# A nanobody against a Thalassovita DUF2218 protein

The target is a DUF2218 domain-containing protein from Thalassovita, and the sequence used here may cover just one domain. The site is mainly a face of β-strands with adjoining loops, where aromatic side chains lie among charged ones. Every structure and outcome below is a computer prediction, with no binding measured.

Target sequence: MNPTVAFHPHRRIRPAVLQLHGQLNGAGQAGRFQAITQALSAQTQVLSHDPSHFYAETEFGTIEAWRARQQLRILLRSPHQSRLESMRKQVETACAGSTPAETFDWSGKP

Starting nanobody: QVQLQESGGGLVQAGGSLRLSCAASGSLSRLTSMGWYRQAPGKQREFVAISFDGETFYAGSVKGRFTISRDNAKNTVYLQMNSLEPEDTAVYYCNVSYGYKLYWGQGTQVTVSA

Structure prediction before any mutation:
């Protein structure tokens, strides 16, 4: 995928897939889920988009999201920490576009 | 590269129980989430339950009645469905998201009669 694949594809330890998962709690999550996933879909390659599930590929990794009645959950995956943080910021920007603005509570952050 | 094998669907009376299984094969050492979705005739597919990173998450309509569990040694996810209602009638799909890929099972029919 990058020059290291073309240069030394078999000599490097394959990077671990890093994860970050987040949640929002509270009422109104159907509208917020729709707003967030609609904003993300303009910037991603969407493979699943239902009223309760979203799965998309980005150049940085993947974004997966689920909606229940009172909660949203999201899972970000990337082989690179900096790209994982970039995707987190994309999600937070999409969430800030909903009113009132809120941020996800991200598990696994220091 | 991930292959999914579902089982456990069938016909049951309201108030009854079923247990669905989904065994994942292939290169599963990077498996991060396994879950269940359902689609009733004429409706969009909806999320039912997911297991990832030691956590579980349920749709509101099934919370308290359905239990997802996972046997990491067998790379298998289960859905125990109790107190079934006719509104639970659907094709139930297992999925796995792993690395940069999303894989779906073929689905198993669950029919709950009054």
């Amino acid at each position: 995928m990058n020059p290291t694949v073309a240069f030394h594809p078999h000599r490097r330890i394959r990077p671990a897939v890093l994860q970050l998962h987040g949640q929002l709690n509270g009422a109104g999550q159907a509208g917020r889920f729709q707003a967030i996933t609609q904003a993300l879909s303009a910037q991603t390659q969407v493979l699943s988009h239902d009223p309760s599930h979203f799965y998309a590929e980005t150049e940085f990794g993947t974004i997966e999201a689920w909606r229940a009645r009172q909660q949203l959950r999201i899972l970000l995956r990337s082989p690179h920490q900096s790209r994982l943080e970039s995707m987190r910021k994309q999600v937070e920007t999409a969430c800030a576009g909903s009113t009132p603005a809120e941020t996800f509570d991200w598990s696994g952050k220091p | 590269q991930v292959q999914l094998q579902e089982s456990g669907g069938g016909l049951v009376q309201a108030g009854g129980s079923l247990r669905l299984s989904c065994a994942a094969s292939g290169s599963l050492s990077r498996l991060t989430s396994m879950g269940w979705y359902r689609q009733a005739p004429g409706k969009q597919r909806e999320f039912v339950a997911i297991s990832f990173d030691g956590e579980t998450f349920y749709a509101g309509s099934v919370k308290g009645r359905f239990t997802i569990s996972r046997d990491n040694a067998k790379n298998t996810v289960y859905l125990q469905m109790n107190s079934l209602e006719p509104e639970d009638t659907a094709v139930y799909y297992c999925n796995v998201s792993y690395g940069y890929k999303l894989y779906w099972g073929q689905g198993t029919q669950v029919t709950v009669s009054a």

Residues are numbered sequentially along each chain, without an antibody numbering scheme. At the start, the nanobody's Phe47, Ile50, Phe52 and Phe57 gather around target Trp66. CDR1 hydrogen-bonds to target Gln19 and Arg77, while CDR3 reaches target Tyr55, Thr62, Glu64, Arg77 and Pro79. Mutations are always in the nanobody, and each candidate is built on and compared with the incumbent, the best design so far.

## The Trp66 patch and CDR3

Ser33Leu + Phe57Ala is predicted to destabilize the complex severely, and no reliable pose emerges. In the incumbent, Ser33 hydrogen-bonds to target Arg77, and Phe57 in CDR2 lies across target Trp66, Arg67, Ala68, Gln71 and Arg73. Leucine has no hydroxyl and alanine cannot cover that surface, so either could be responsible. The starting design stays.

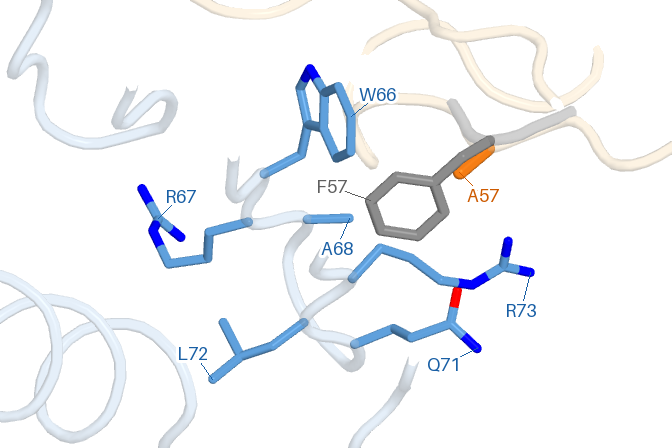
Phe57Ala laid onto the earlier pose near target Trp66, Arg67 and Arg73, with the old side chain gray, the new one orange and target residues blue. Here and below, any dashes link polar atoms that lie close in one sampled model; some don't hold up in repeat predictions, and the text doesn't count them.

Gly99Asp + Tyr100Phe, both in CDR3, gives a predicted gain. Tyr100 touched target Thr62 and Pro79; Phe100 keeps these and adds Val17, Arg77 and Ser78, perhaps because the ring settles more easily without a hydroxyl. Gly99 only grazed target Val17, and Asp99 finds no lasting partner. Elsewhere, the nanobody's Ser33 switches from target Arg77 to Glu64, and its Trp104 meets target His53. Both mutations enter the new incumbent, their separate effects unknown.

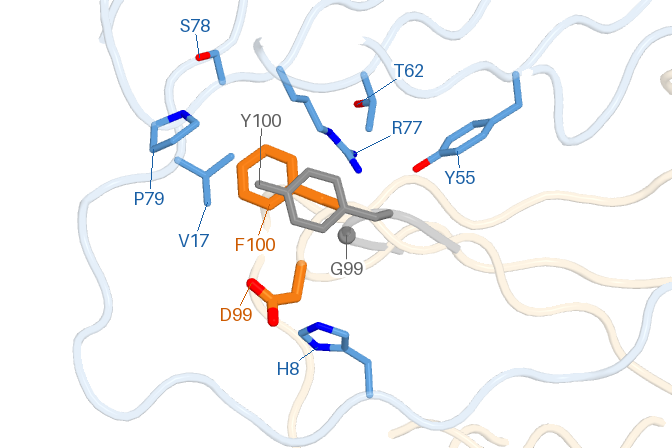
Tyr100Phe and Gly99Asp with target Val17, Thr62, Arg77, Ser78 and Pro79.

Asp99Asn + Leu102Pro is expected to hurt badly, leaving the placement of the nanobody uncertain. Asp99 has no regular contact to lose, but Leu102 rests against target Tyr55. Proline shortens that hydrophobic reach and constrains the CDR3 backbone, making it the likelier cause. Neither mutation is kept.

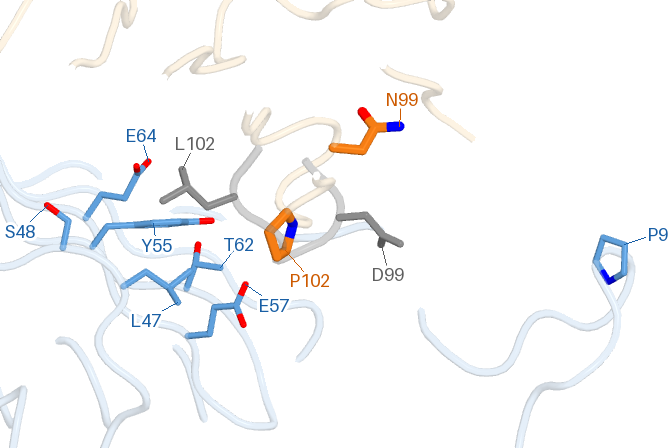
Leu102Pro and Asp99Asn with target Ser48, Tyr55, Glu57 and Glu64.

## CDR1 and CDR3 along the sheet

Thr32Asp + Ser33Asp brings a large predicted loss, with no dependable model of the complex. Thr32 makes no consistent contact in the incumbent, while Ser33 hydrogen-bonds to target Glu64. Adjacent carboxylates near that glutamate probably meet repulsion, even with target Arg77 close by. The pair is dropped.

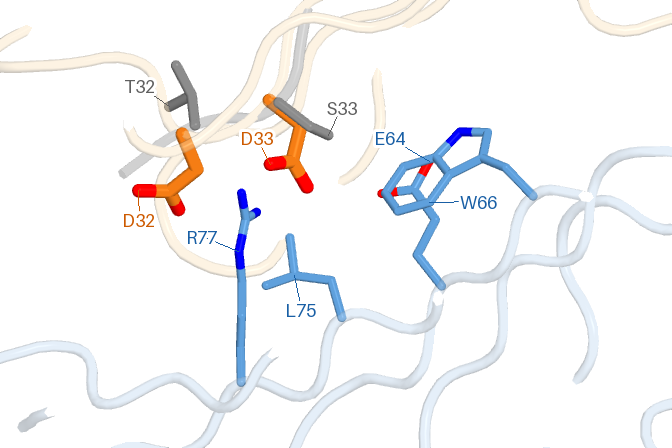
Ser33Asp and Thr32Asp laid onto the earlier pose near target Glu64, Trp66 and Arg77.

With Thr56Tyr + Phe100Asp, the nanobody is predicted to bind far more weakly and cannot be placed with confidence. Thr56 in CDR2 merely brushes target Arg73, whereas Phe100 fills the patch between target Val17 and Pro79. A small charged group is probably a poor substitute there, though the bulky tyrosine may add trouble. The incumbent stands.

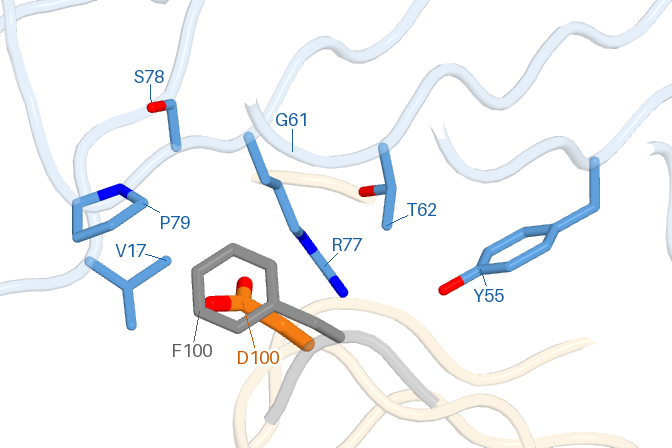
Phe100Asp laid onto the earlier pose among target Val17, Thr62, Arg77 and Pro79.

Ser33Gly + Leu102Met is predicted to diminish binding sharply, and the pose is unresolved. Glycine removes the hydroxyl that bonds to target Glu64, and methionine puts a flexible chain where branched leucine meets target Tyr55. Both changes look modest, but together they may loosen CDR1 and CDR3 at once. They are discarded.

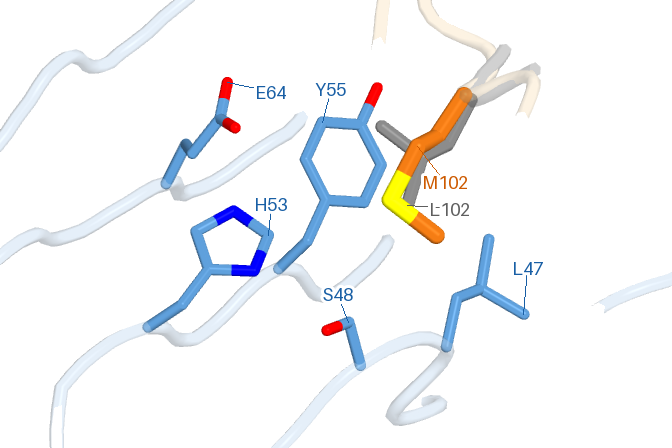
Leu102Met laid onto the earlier pose near target His53, Tyr55 and Glu64.

A steep predicted loss follows Leu31Ile + Leu102Pro, which yields no trustworthy arrangement of the chains. Leu31 in CDR1 lies against target Val17 and Gln19, and isoleucine, branching nearer the backbone, may fit differently. Proline again replaces the leucine on target Tyr55. Its recurrence adds suspicion without isolating it, and the incumbent is retained.

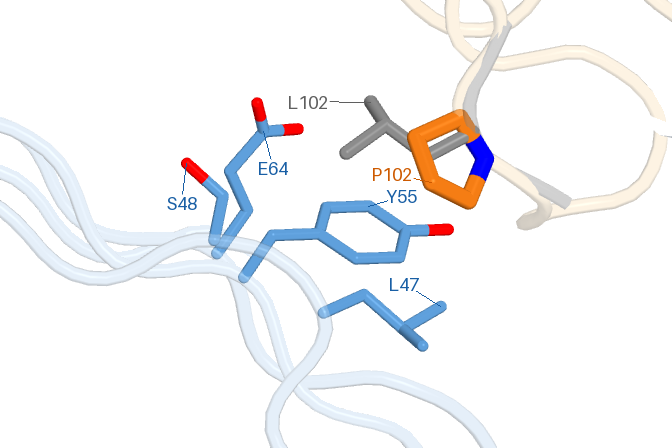
Leu102Pro laid onto the earlier pose near target Leu47, Tyr55 and Glu64.

## The aromatic side chains of CDR2 and CDR3

Phe57Gln + Phe100Ser is expected to hurt greatly, and no credible pose remains. Polar side chains replace the ring beside target Trp66 and the ring beside target Pro79. Any hydrogen bonds they offer seem unlikely to repay so much lost nonpolar surface. Both phenylalanines stay.

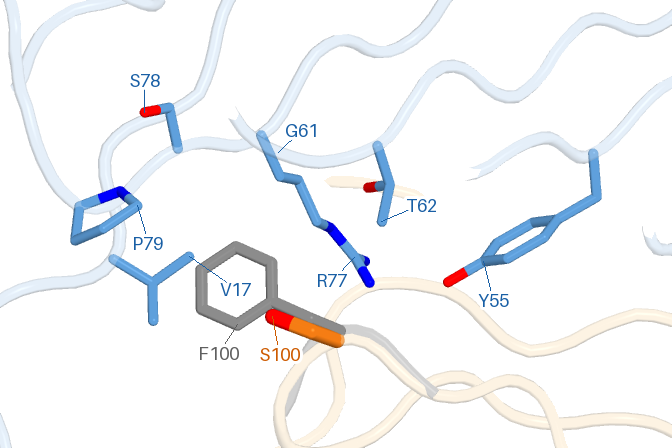
Phe100Ser laid onto the earlier pose among target Val17, Thr62, Arg77 and Pro79.

Phe52Lys + Phe100Val is predicted to destabilize the complex heavily, with no well-defined binding mode. The nanobody's Phe52 sits against target His21, Trp66 and Leu75, a largely nonpolar setting for a lysine charge. Valine keeps position 100 hydrophobic but probably cannot span the same patch as the ring. Neither is carried forward.

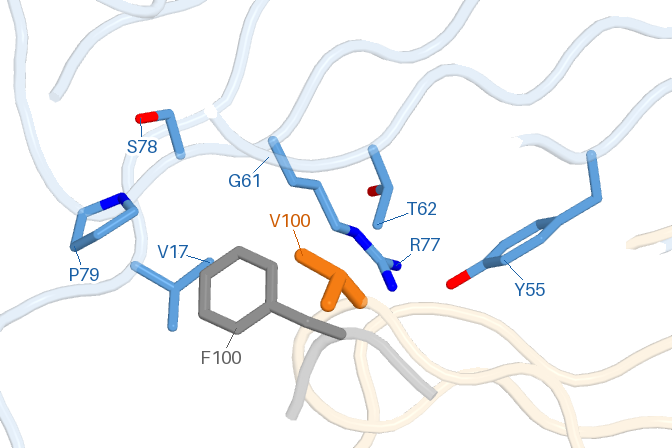
Phe100Val laid onto the earlier pose among target Val17, Thr62, Arg77 and Pro79.

For Phe57Trp + Tyr103Ile, the result is a major predicted loss and an uncertain pose. Tryptophan preserves aromatic character but may be too large for the space beside target Trp66 and Arg73. Since alanine and glutamine also appear in losing pairs, phenylalanine may be a close fit. Tyr103 has no persistent target contact, though it could support CDR3. The incumbent holds.

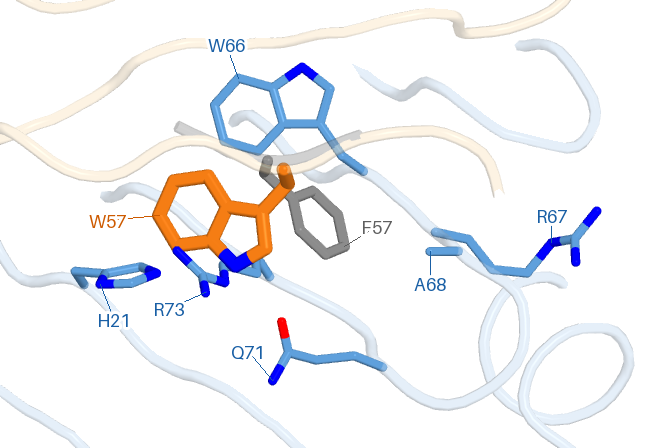
Phe57Trp laid onto the earlier pose beside target Trp66, Arg67, Gln71 and Arg73.

## Neighbors of the aromatic contacts

Ile50Gln + Tyr98Arg is predicted to bind much more weakly. Gln50 in CDR2 still touches target Trp66, and Arg98 in CDR3 skims target Arg77 as tyrosine did. Around them, the nanobody's Phe52 leaves target Trp66 and gains Gln19, Phe57 loses target Arg67, and Ser33 loses target Glu64. New backbone hydrogen bonds from its Phe100 and Lys101 to target Tyr55 apparently do not compensate. A polar amide may unsettle the cluster around Trp66, or the new positive charge may sit poorly near Arg77. The candidate is set aside.

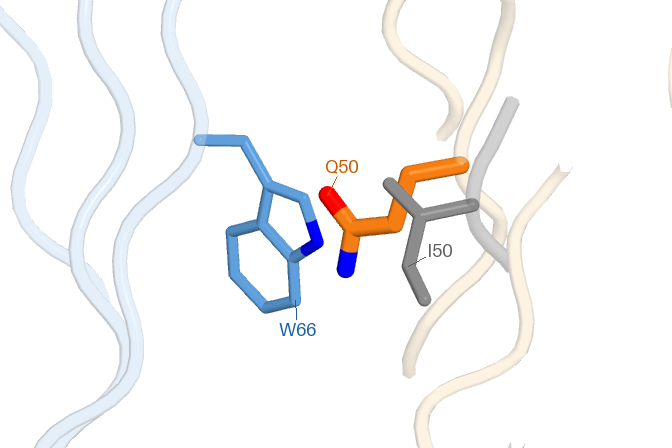
Ile50Gln beside target Trp66.

Thr56Gly + Phe100Tyr produces a large predicted loss, without a reliable pose. Thr56 has only slight contact with target Arg73, but glycine may make CDR2 too flexible. Tyrosine restores the hydroxyl that accompanied narrower contact around target Pro79. The starting design accommodated Tyr100, however, so the hydroxyl alone is an incomplete explanation. The incumbent is unchanged.

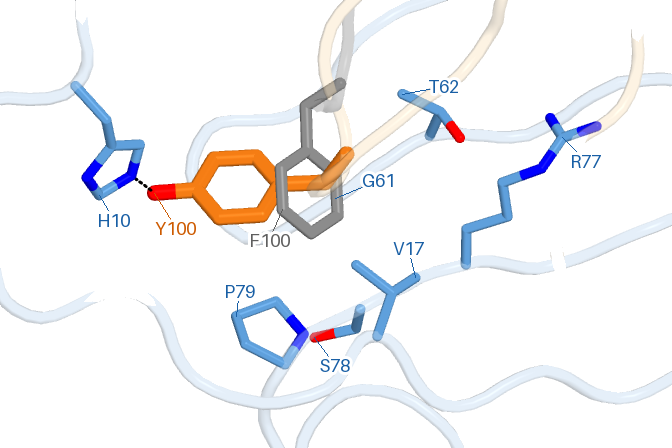
Phe100Tyr with target Val17, Thr62, Arg77 and Pro79.

Leu31Ile + Tyr98Val is predicted to diminish binding greatly, and the chains find no convincing fit. Leu31 meets target Val17 and Gln19, while Tyr98 scarcely reaches target Arg77. These contacts do not explain so large an effect; the β-branched replacements may alter loop shape. Neither is adopted.

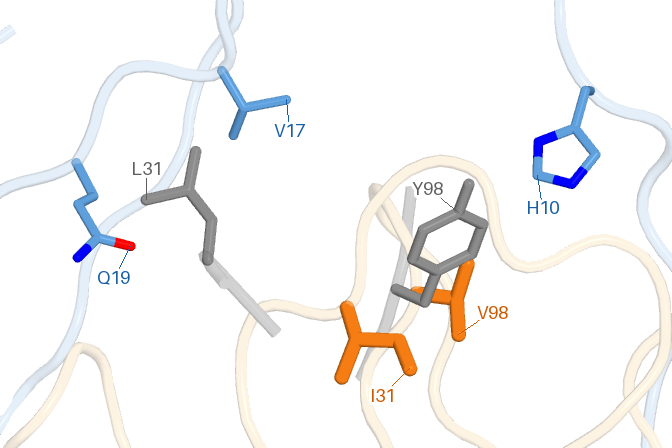
Leu31Ile and Tyr98Val laid onto the earlier pose near target His10, Val17 and Gln19.

## Around target Tyr55 and Arg77

Glu55Val + Ser97Phe is predicted to boost binding greatly. In CDR2, Glu55 gives up a salt bridge with target Arg73, and Val55 instead nestles against target His21 and Pro110. In CDR3, Ser97 touched target Tyr55 and hydrogen-bonded to Glu64 and Arg77; Phe97 lies against target Tyr55, Thr62 and Arg77. The nanobody's Phe100 loses target Thr62, and its Ser33 returns from target Glu64 to Arg77. Buried nonpolar surface seems worth more here than the polar bonds surrendered, though the credit cannot be divided. This candidate becomes the incumbent.

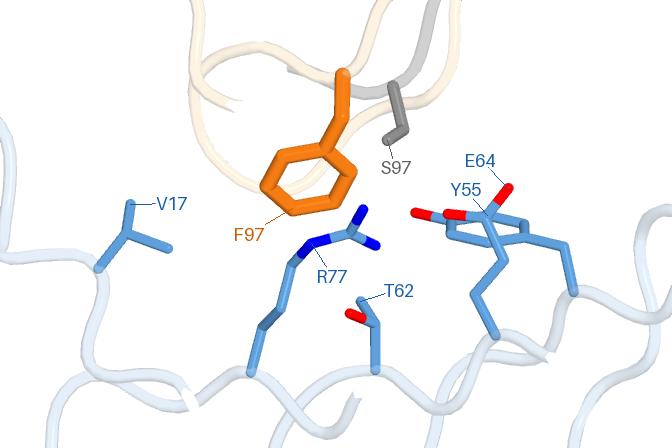
Ser97Phe with target Tyr55, Thr62, Glu64 and Arg77.

Val55Ser + Phe97Ser is expected to hurt considerably. Ser55 does not maintain valine's contacts with target His21 and Pro110, Ser97 only grazes target Tyr55 and Arg77, and the nanobody moves on the target. This supports the value of nonpolar bulk at these positions without showing which matters more. Val55 and Phe97 remain.

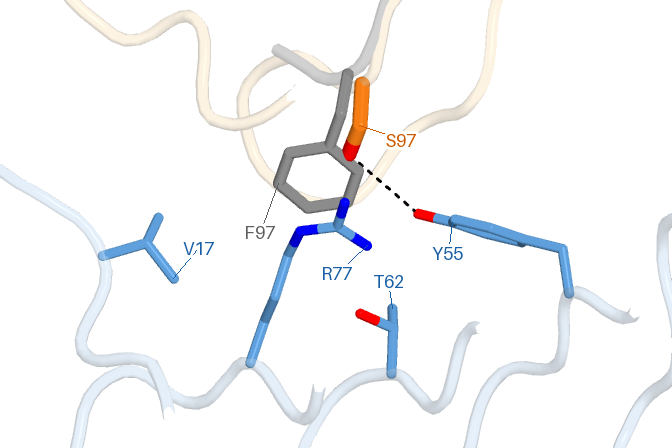
Phe97Ser with target Val17, Tyr55, Thr62 and Arg77.

Phe97Ser + Phe100Tyr is predicted to bind far more weakly. Ser97 hydrogen-bonds to target Arg77 but gives up the ring's packing. Phe100 lay against target Pro15, Val17, Arg77, Ser78 and Pro79, whereas Tyr100 only brushes Tyr55, Thr62 and Pro79. The nanobody is displaced, and its framework Gln44, Arg45 and Phe47 lose contacts with target Pro51, Ser48 and Ser52, respectively. The CDR3 phenylalanines may thus help position the whole binder, and both are kept.

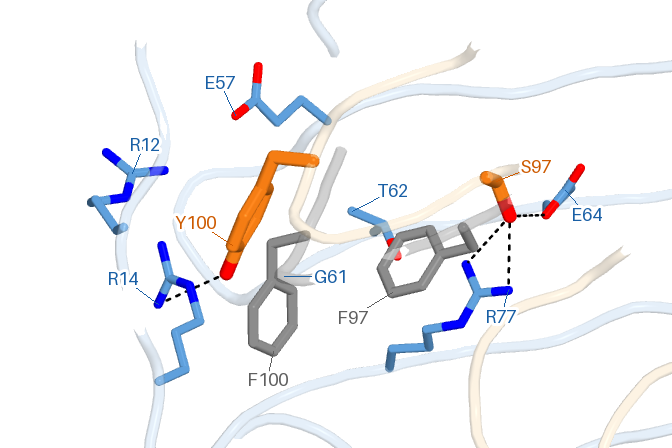
Phe100Tyr and Phe97Ser with target Arg14, Thr62, Glu64 and Arg77.

Ser33Tyr + Asp99Arg gives a severe predicted loss, with no clear pose. Ser33 hydrogen-bonds to target Arg77, where tyrosine probably crowds the interface. Asp99 touches target Arg14 in this incumbent, so arginine would bring like charges together. Both mutations are rejected.

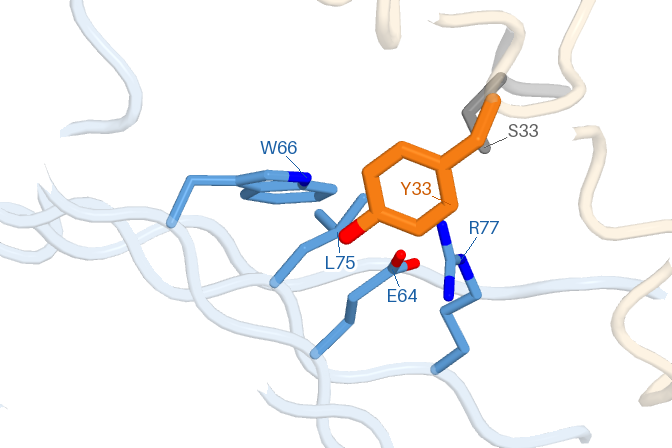
Ser33Tyr laid onto the earlier pose near target Glu64, Trp66, Leu75 and Arg77.

## The interface as a whole

The best design overall carries Glu55Val + Ser97Phe + Gly99Asp + Tyr100Phe. It is predicted to bind far more tightly than the start, with a confidently modelled interface.

Final nanobody: QVQLQESGGGLVQAGGSLRLSCAASGSLSRLTSMGWYRQAPGKQREFVAISFDGVTFYAGSVKGRFTISRDNAKNTVYLQMNSLEPEDTAVYYCNVFYDFKLYWGQGTQVTVSA

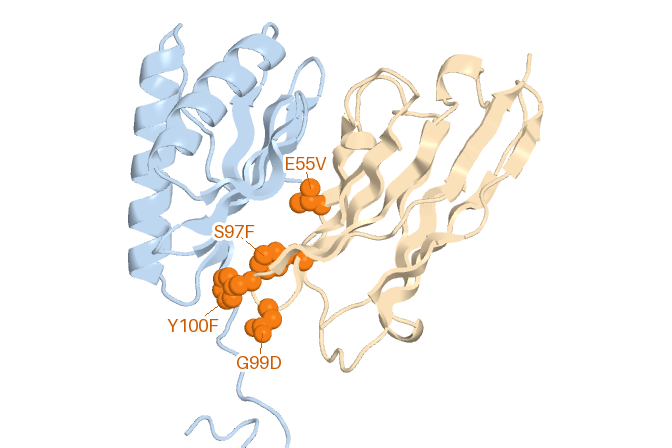
The final complex, with the target pale blue, the nanobody pale orange and side chains that differ from the start as orange spheres.

The predictions favor well-fitted nonpolar side chains across this sheet. In CDR3, that means Phe97 against target Tyr55, Thr62 and Arg77, Phe100 between target Val17 and Pro79, and Leu102 on target Tyr55. In CDR2, it means Ile50, Phe52 and Phe57 around target Trp66, with Val55 against target His21 and Pro110.

Polar contacts complete the modelled interface. The nanobody's small Ser33 hydrogen-bonds to target Arg77, and its Asp99 lies by target Arg14. In the framework, which these mutations leave untested, Tyr37 hydrogen-bonds to target His53 and Trp66, and Arg45 forms a salt bridge with target Asp50.

Because every mutation came paired, advice on single positions is an inference. The predictions argue against shrinking the nanobody's contacting rings or making them polar, enlarging Phe57, replacing Ser33 or Leu31, putting proline or methionine at 102, and adding positive charge near the target's arginines. They favor close hydrophobic packing, even at the cost of a salt bridge or hydrogen bond.